Interviewer: This site on a Listeria Imm59 family immunity protein mixes greasy side chains, charges and exposed backbone. How does a minibinder satisfy all three?

Target sequence: MKRIDELQNIIYVEKLPVNVYNDHDLQPFEVVLQKEEERYQVFSTNERAGLQGIIVNFHSEEEAFEDMIMKARLMKKNYY

Starting binder: MALKEFLSMDNSTSEQKKFIKDPENLKAIIAELKAIAVALKGDSEAYKELVSKIKRLGELLEEAEKKSSDEPLYEMMFTIFEMVDIVRSAKQ

Here is the predicted structure of the unmutated complex.
């Protein structure tokens, strides 16, 4: 399991289309990671910056980051 | 029912992957999406996108059966989420 700093570096190096902990307003075609109570939530945005699919919940921050990275790679491939 | 069951597994990516790795479950999801696509033929762009992604899901099922990695399963899940969005957008 990679550390969070390693996962953040992957996001930076690969220029992945993400929004981590709401660091900016919702934008189209991004993967969002947010924290809700004791859960980490990951979801993707469509062309209107609305929900694409479903919100998935994680107890582990590392698992949420890995899920976000995998989805963001696909987002980048399909829309960028 | 298989599509709704898959979408309800929002607390476990492992359960989602296990569900769609079963060819019977994936085939059921594909059949449901085909029926929805037929109902949306009046929206030719949504119909074309759904048909293309259904074909992609079939290709990914074959890849998942050959590979030991989770990558094809992740793309299946992402593709299904894209199709759900297409359906939602078409129904408004």
């Amino acid at each position: 399991m990679k550390r969070i700093d390693e996962l953040q570096n992957i996001i930076y190096v690969e220029k992945l289309p993400v929004n981590v902990y709401n660091d900016h307003d919702l934008q189209p075609f991004e993967v969002v990671l947010q924290k809700e109570e004791e859960r980490y939530q990951v979801f993707s945005t469509n062309e209107r910056a609305g929900l694409q699919g479903i919100i998935v919940n994680f107890h582990s921050e590392e698992e949420a980051f890995e899920d976000m990275i995998m989805k963001a790679r696909l987002m980048k491939k399909n829309y960028y | 029912m298989a599509l709704k069951e898959f979408l309800s597994m929002d607390n476990s990516t492992s359960e989602q992957k296990k569900f769609i790795k079963d060819p019977e479950n994936l085939k059921a999801i594909i059949a449901e999406l085909k029926a929805i696509a037929v109902a949306l033929k009046g929206d030719s762009e949504a119909y074309k996108e759904l048909v293309s992604k259904i074909k992609r899901l079939g290709e990914l099922l074959e890849e998942a059966e050959k590979k030991s990695s989770d990558e094809p399963l992740y793309e299946m899940m992402f593709t299904i989420f894209e199709m759900v969005d297409i359906v939602r957008s078409a129904k408004q």

Designer: All structures and outcomes here are predictions, not measurements. Initially, the binder's fifth helix lays F78 against target K71, L74, M75 and Y79, and F81 against target G53 and I54. Binder loop residue D10 hydrogen-bonds to target N57.

Interviewer: Would the binder mutations L7M, Y74K, E82F and D85M be a step backward?

Designer: Yes, a large predicted one. No reliable pose emerges. Three polar partners of target D67, N78, Y79 and N46 change together, so lost hydrogen bonds are a plausible cause.

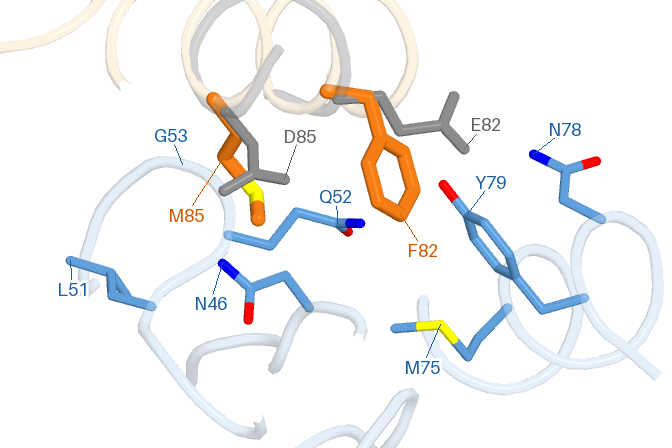
D85M and E82F overlaid on the earlier pose near target N46, N78 and Y79, with old side chains gray, new ones orange and target residues blue. Only one of the repeated predictions is pictured each time, with dashes for its possible hydrogen bonds; only those that persist from model to model count as bonds in the text.

Interviewer: Do D10N, Q16M, F81M and S89T impair binding?

Designer: No, predicted binding improves, and this becomes the baseline. N10 keeps the backbone pairing with target N57 and bonds to target I55's backbone, perhaps because an amide can donate hydrogen bonds. Binder N11 also gains a bond to target N57. The other mutations preserve their contacts; none can be credited alone.

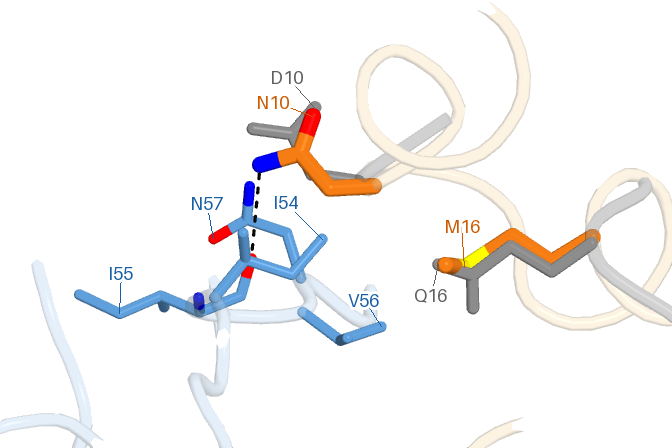
D10N and Q16M beside target I54, I55, V56 and N57.

Interviewer: In which direction do F78Y, E82Y and D85H push binding?

Designer: Steeply downward in the prediction, with no dependable pose. Bulky rings at 82 and 85 may crowd the bonds to target N78, Y79 and N46, while Y78 brings a hydroxyl into largely greasy surroundings.

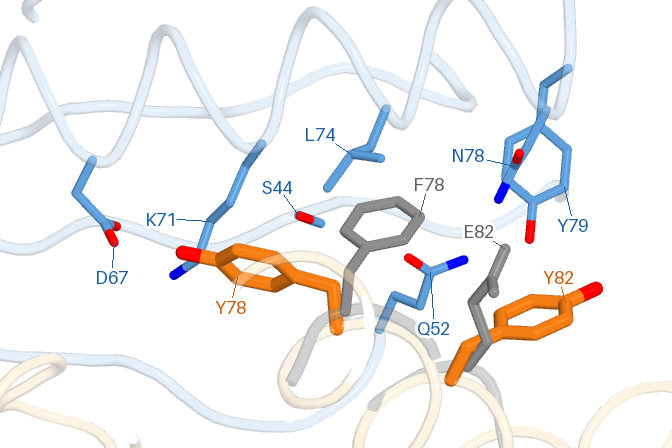
F78Y and E82Y overlaid on the earlier pose near target L74, N78 and Y79.

Interviewer: N10Y, R56Q, E71Q and V84M: good idea or bad?

Designer: Bad; predicted binding drops sharply and the binder docks differently. Y10 leaves target I55 and N57 for M70, while Q71 bonds to target N78. Removing R56's like charge near target K77 doesn't rescue it.

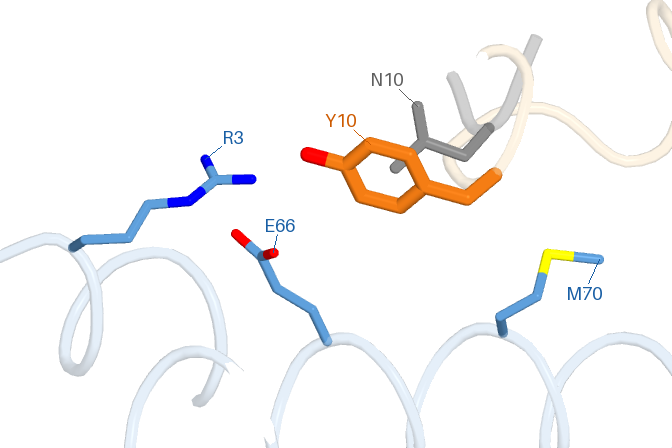
N10Y near target R3, E66 and M70, with the old binder overlaid on the new pose.

Interviewer: Do L7F, Y74F and R88V help or hurt?

Designer: They hurt badly in the model, leaving the pose uncertain. Valine cannot replace R88's side-chain bonds to the backbone of target L51 and G53. The changes against target I54 and M70 could also contribute.

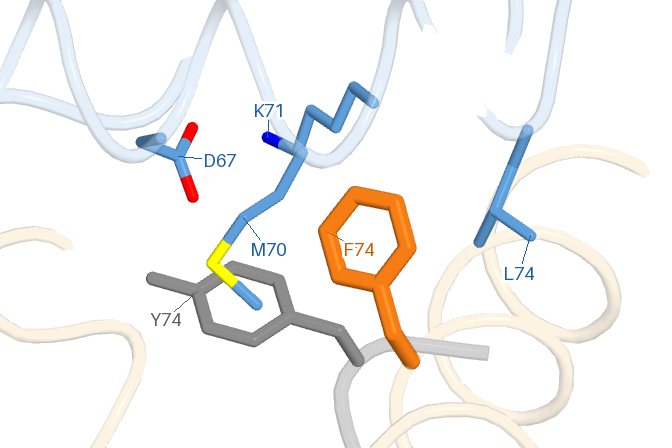
Y74F near target D67, M70, K71 and L74.

Interviewer: I only have budget for improvements. Does E71D, Y74W, E75R and F78V qualify?

Designer: It doesn't; predicted binding plunges, without a credible pose. R75 would turn the salt bridge with target K77 into repulsion, and valine probably underfills F78's space.

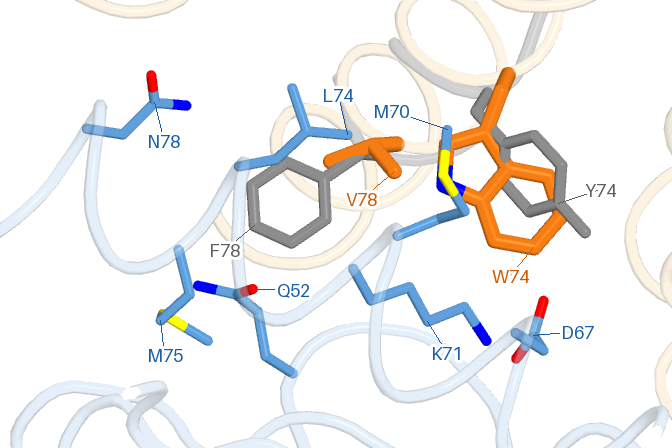
F78V and Y74W overlaid on the earlier pose near target M70, K71, L74 and M75.

Interviewer: Would I20V, M81D and D85S be a step backward?

Designer: No, a predicted step forward, and the new baseline. M81 simply rested on target G53 and I54; D81 hydrogen-bonds to both backbones, suggesting this loop welcomes a polar partner. S85 keeps the bond to target N46 while removing a negative charge near target E47. V20 makes no consistent target contact.

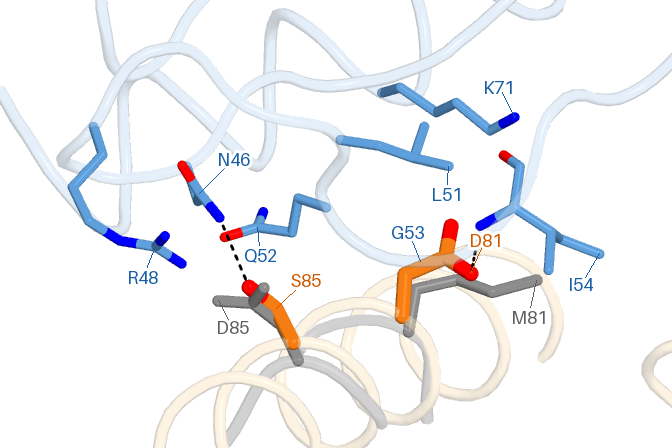
D85S and M81D near target N46, Q52, G53 and I54.

Interviewer: Do T13I, F78G, D81N and R88H impair binding?

Designer: Yes, severely, the model says, and no pose is trustworthy. Glycine removes the ring resting among target K71, L74, M75 and Y79 and may loosen the helix. Both 81 and 88, which hold target G53, change too.

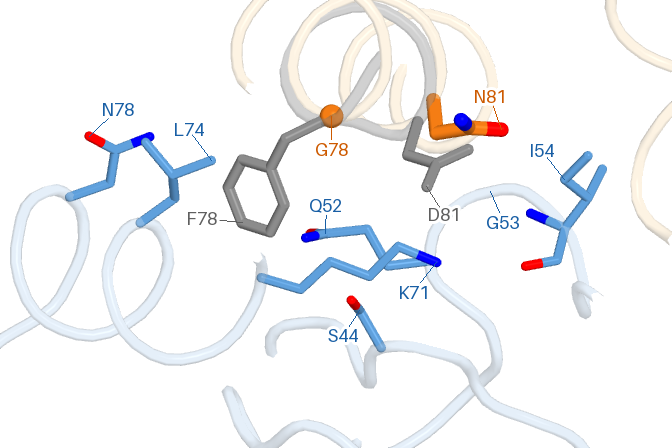
F78G and D81N overlaid on the earlier pose near target G53, I54, K71 and L74.

Interviewer: Which way do N10M, Y74L, E75Q and F78W push binding?

Designer: Far downward, as predicted. W78 keeps phenylalanine's neighbors and adds a bond to target Y79. But M10 gives up the bonds to target I55 and N57, binder N11 and E82 lose bonds, and the salt bridge to target K77 shifts from position 75 to E71. Those losses may outweigh the gains.

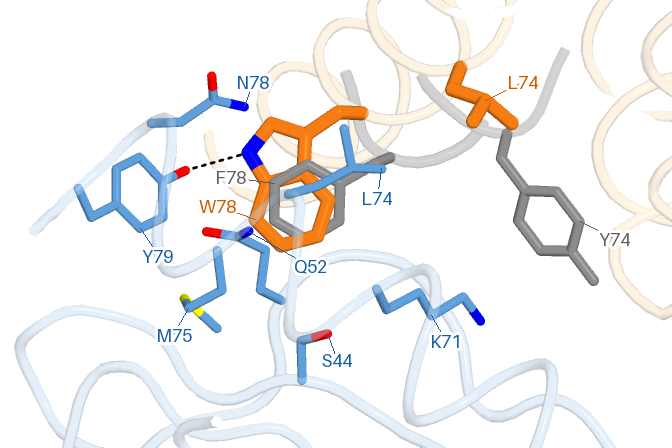
F78W and Y74L near target K71, L74, M75 and Y79.

Interviewer: N10A, K67G and S85N: good idea or bad?

Designer: Bad; predicted binding drops. A10 keeps the backbone pairing with target N57 but loses the bond to target I55. N85 adds bonds to target E47 and Q52, yet D81's backbone bond to target G53 disappears. G67 sits away from the target.

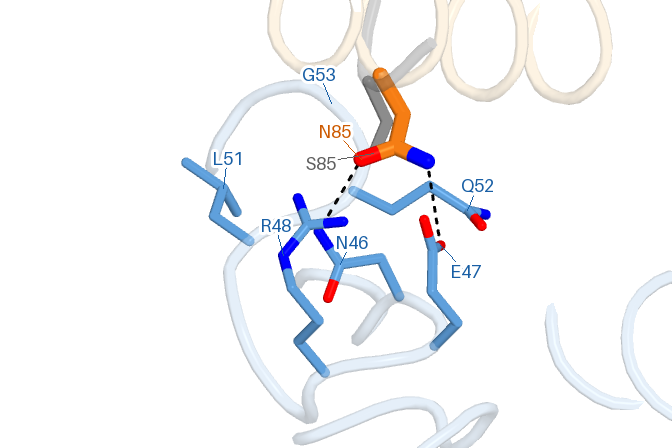
S85N near target N46, E47 and Q52.

Interviewer: Do E71D, D81E, E82A and R88I help or hurt?

Designer: They hurt greatly in the prediction, which finds no convincing pose. Alanine and isoleucine cannot make the side-chain bonds to target N78, Y79 and G53, and glutamate may be too long at 81.

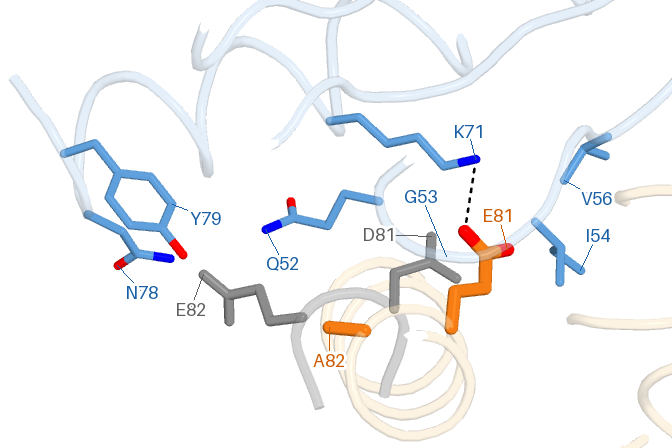
D81E and E82A near target G53, I54, N78 and Y79.

Interviewer: Does Y74A, D81M, E82Y and S85Q earn a place in my budget?

Designer: No; expected binding falls steeply and the pose is unresolved. Alanine strips away the ring against target D67 and M70, and E82's carboxylate goes. Methionine at 81 had a sound pose earlier, so it is unlikely to explain everything.

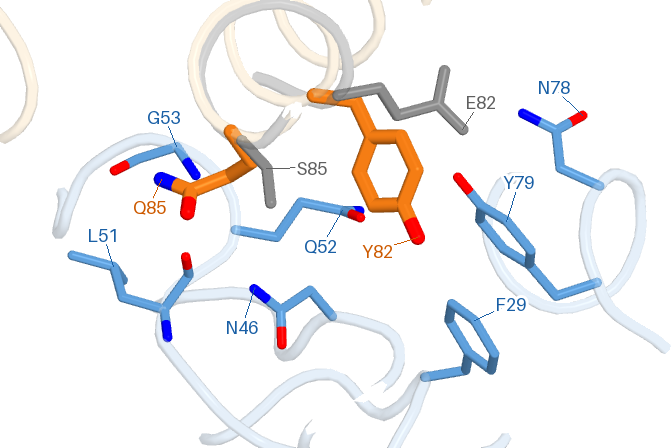
E82Y and S85Q overlaid on the earlier pose near target N46, Q52, N78 and Y79.

Interviewer: Would M16L, D70E and S85N be a step backward?

Designer: Yes, a big predicted one. L16 sits more closely against target I54 and V56, and N85 again reaches target E47. However, binder F6 displaces L7 at target I54, and N10 loses its bonds to target I55 and N57. That loop may matter more than the added packing.

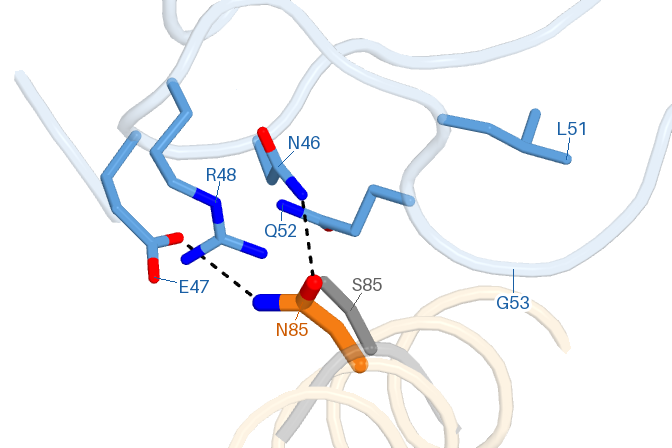
S85N beside target N46, E47, R48 and Q52.

Interviewer: Do F78Y, E82M and S85T impair binding?

Designer: Yes, heavily, by prediction, with no settled pose. Two mutations look conservative, but methionine cannot reproduce E82's bonds to target N78 and Y79. This trial can't separate their effects.

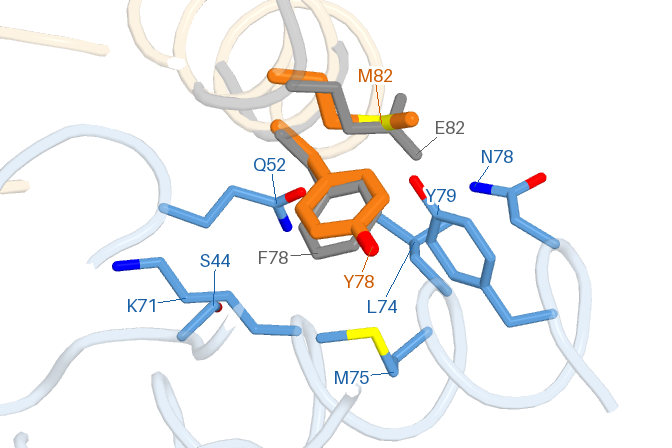
F78Y and E82M near target L74, N78 and Y79.

Interviewer: Where do N10L, D81N and E82F push binding?

Designer: Sharply downward in the model; the placement is again doubtful. Greasy side chains replace the polar partners of target I55, N78 and Y79, plausibly weakening two separate anchors at once.

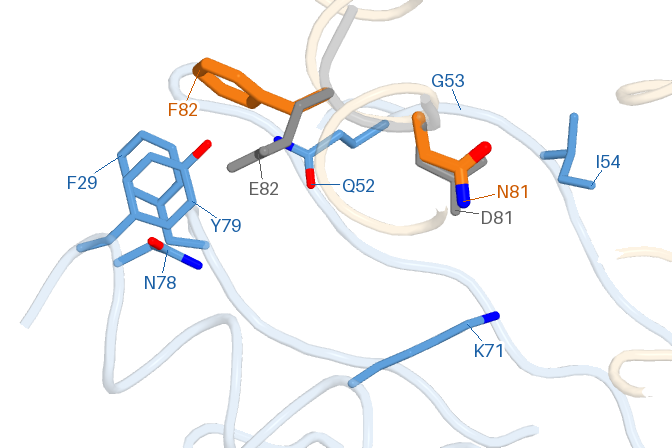
E82F and D81N near target G53, I54, N78 and Y79.

Interviewer: L7A, N11S, T13Y and S85D: good idea or bad?

Designer: Bad; computed binding drops a long way. Y13 spreads across target V56, F58 and D67, but A7 only grazes target I54, S11 loses the bond to target N57, and N10 loses its bond to target I55. D85 also returns a negative charge near target E47.

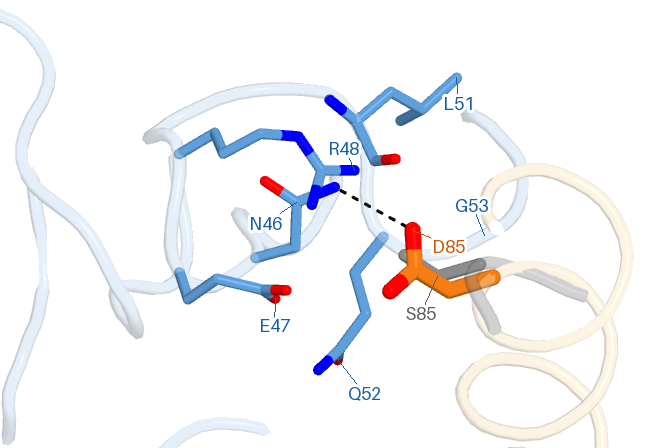
S85D near target N46, E47 and Q52.

Interviewer: Which design comes out best?

Designer: The baseline from trial 7, with a confidently predicted interface. Relative to the start, it carries D10N, Q16M, I20V, F81D, D85S and S89T.

Final binder: MALKEFLSMNNSTSEMKKFVKDPENLKAIIAELKAIAVALKGDSEAYKELVSKIKRLGELLEEAEKKSSDEPLYEMMFTIDEMVSIVRTAKQ

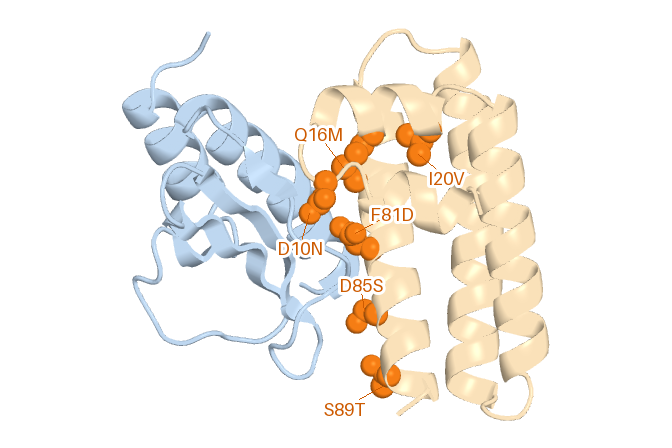
The final complex, with the target pale blue, the binder pale orange and mutated side chains as orange spheres.

Interviewer: So what does this target want?

Designer: Mutations came in groups, so individual preferences are inferences. The predictions favor binder F78 among target K71, L74, M75 and Y79, Y74 against target D67 and M70, and L7 on target I54. Around that packing they favor acids: E75 for target K77, E82 for target N78 and Y79, and D81 for the target's G53–I54 backbone. R88 also holds target G53, small polar S85 and T89 meet target N46 and R48, and amides at 10 and 11 engage target I55 and N57.

They disfavor resizing F78, enlarging S85, and trading the hydrogen bonds at 10, 82 or 88 for greasy side chains.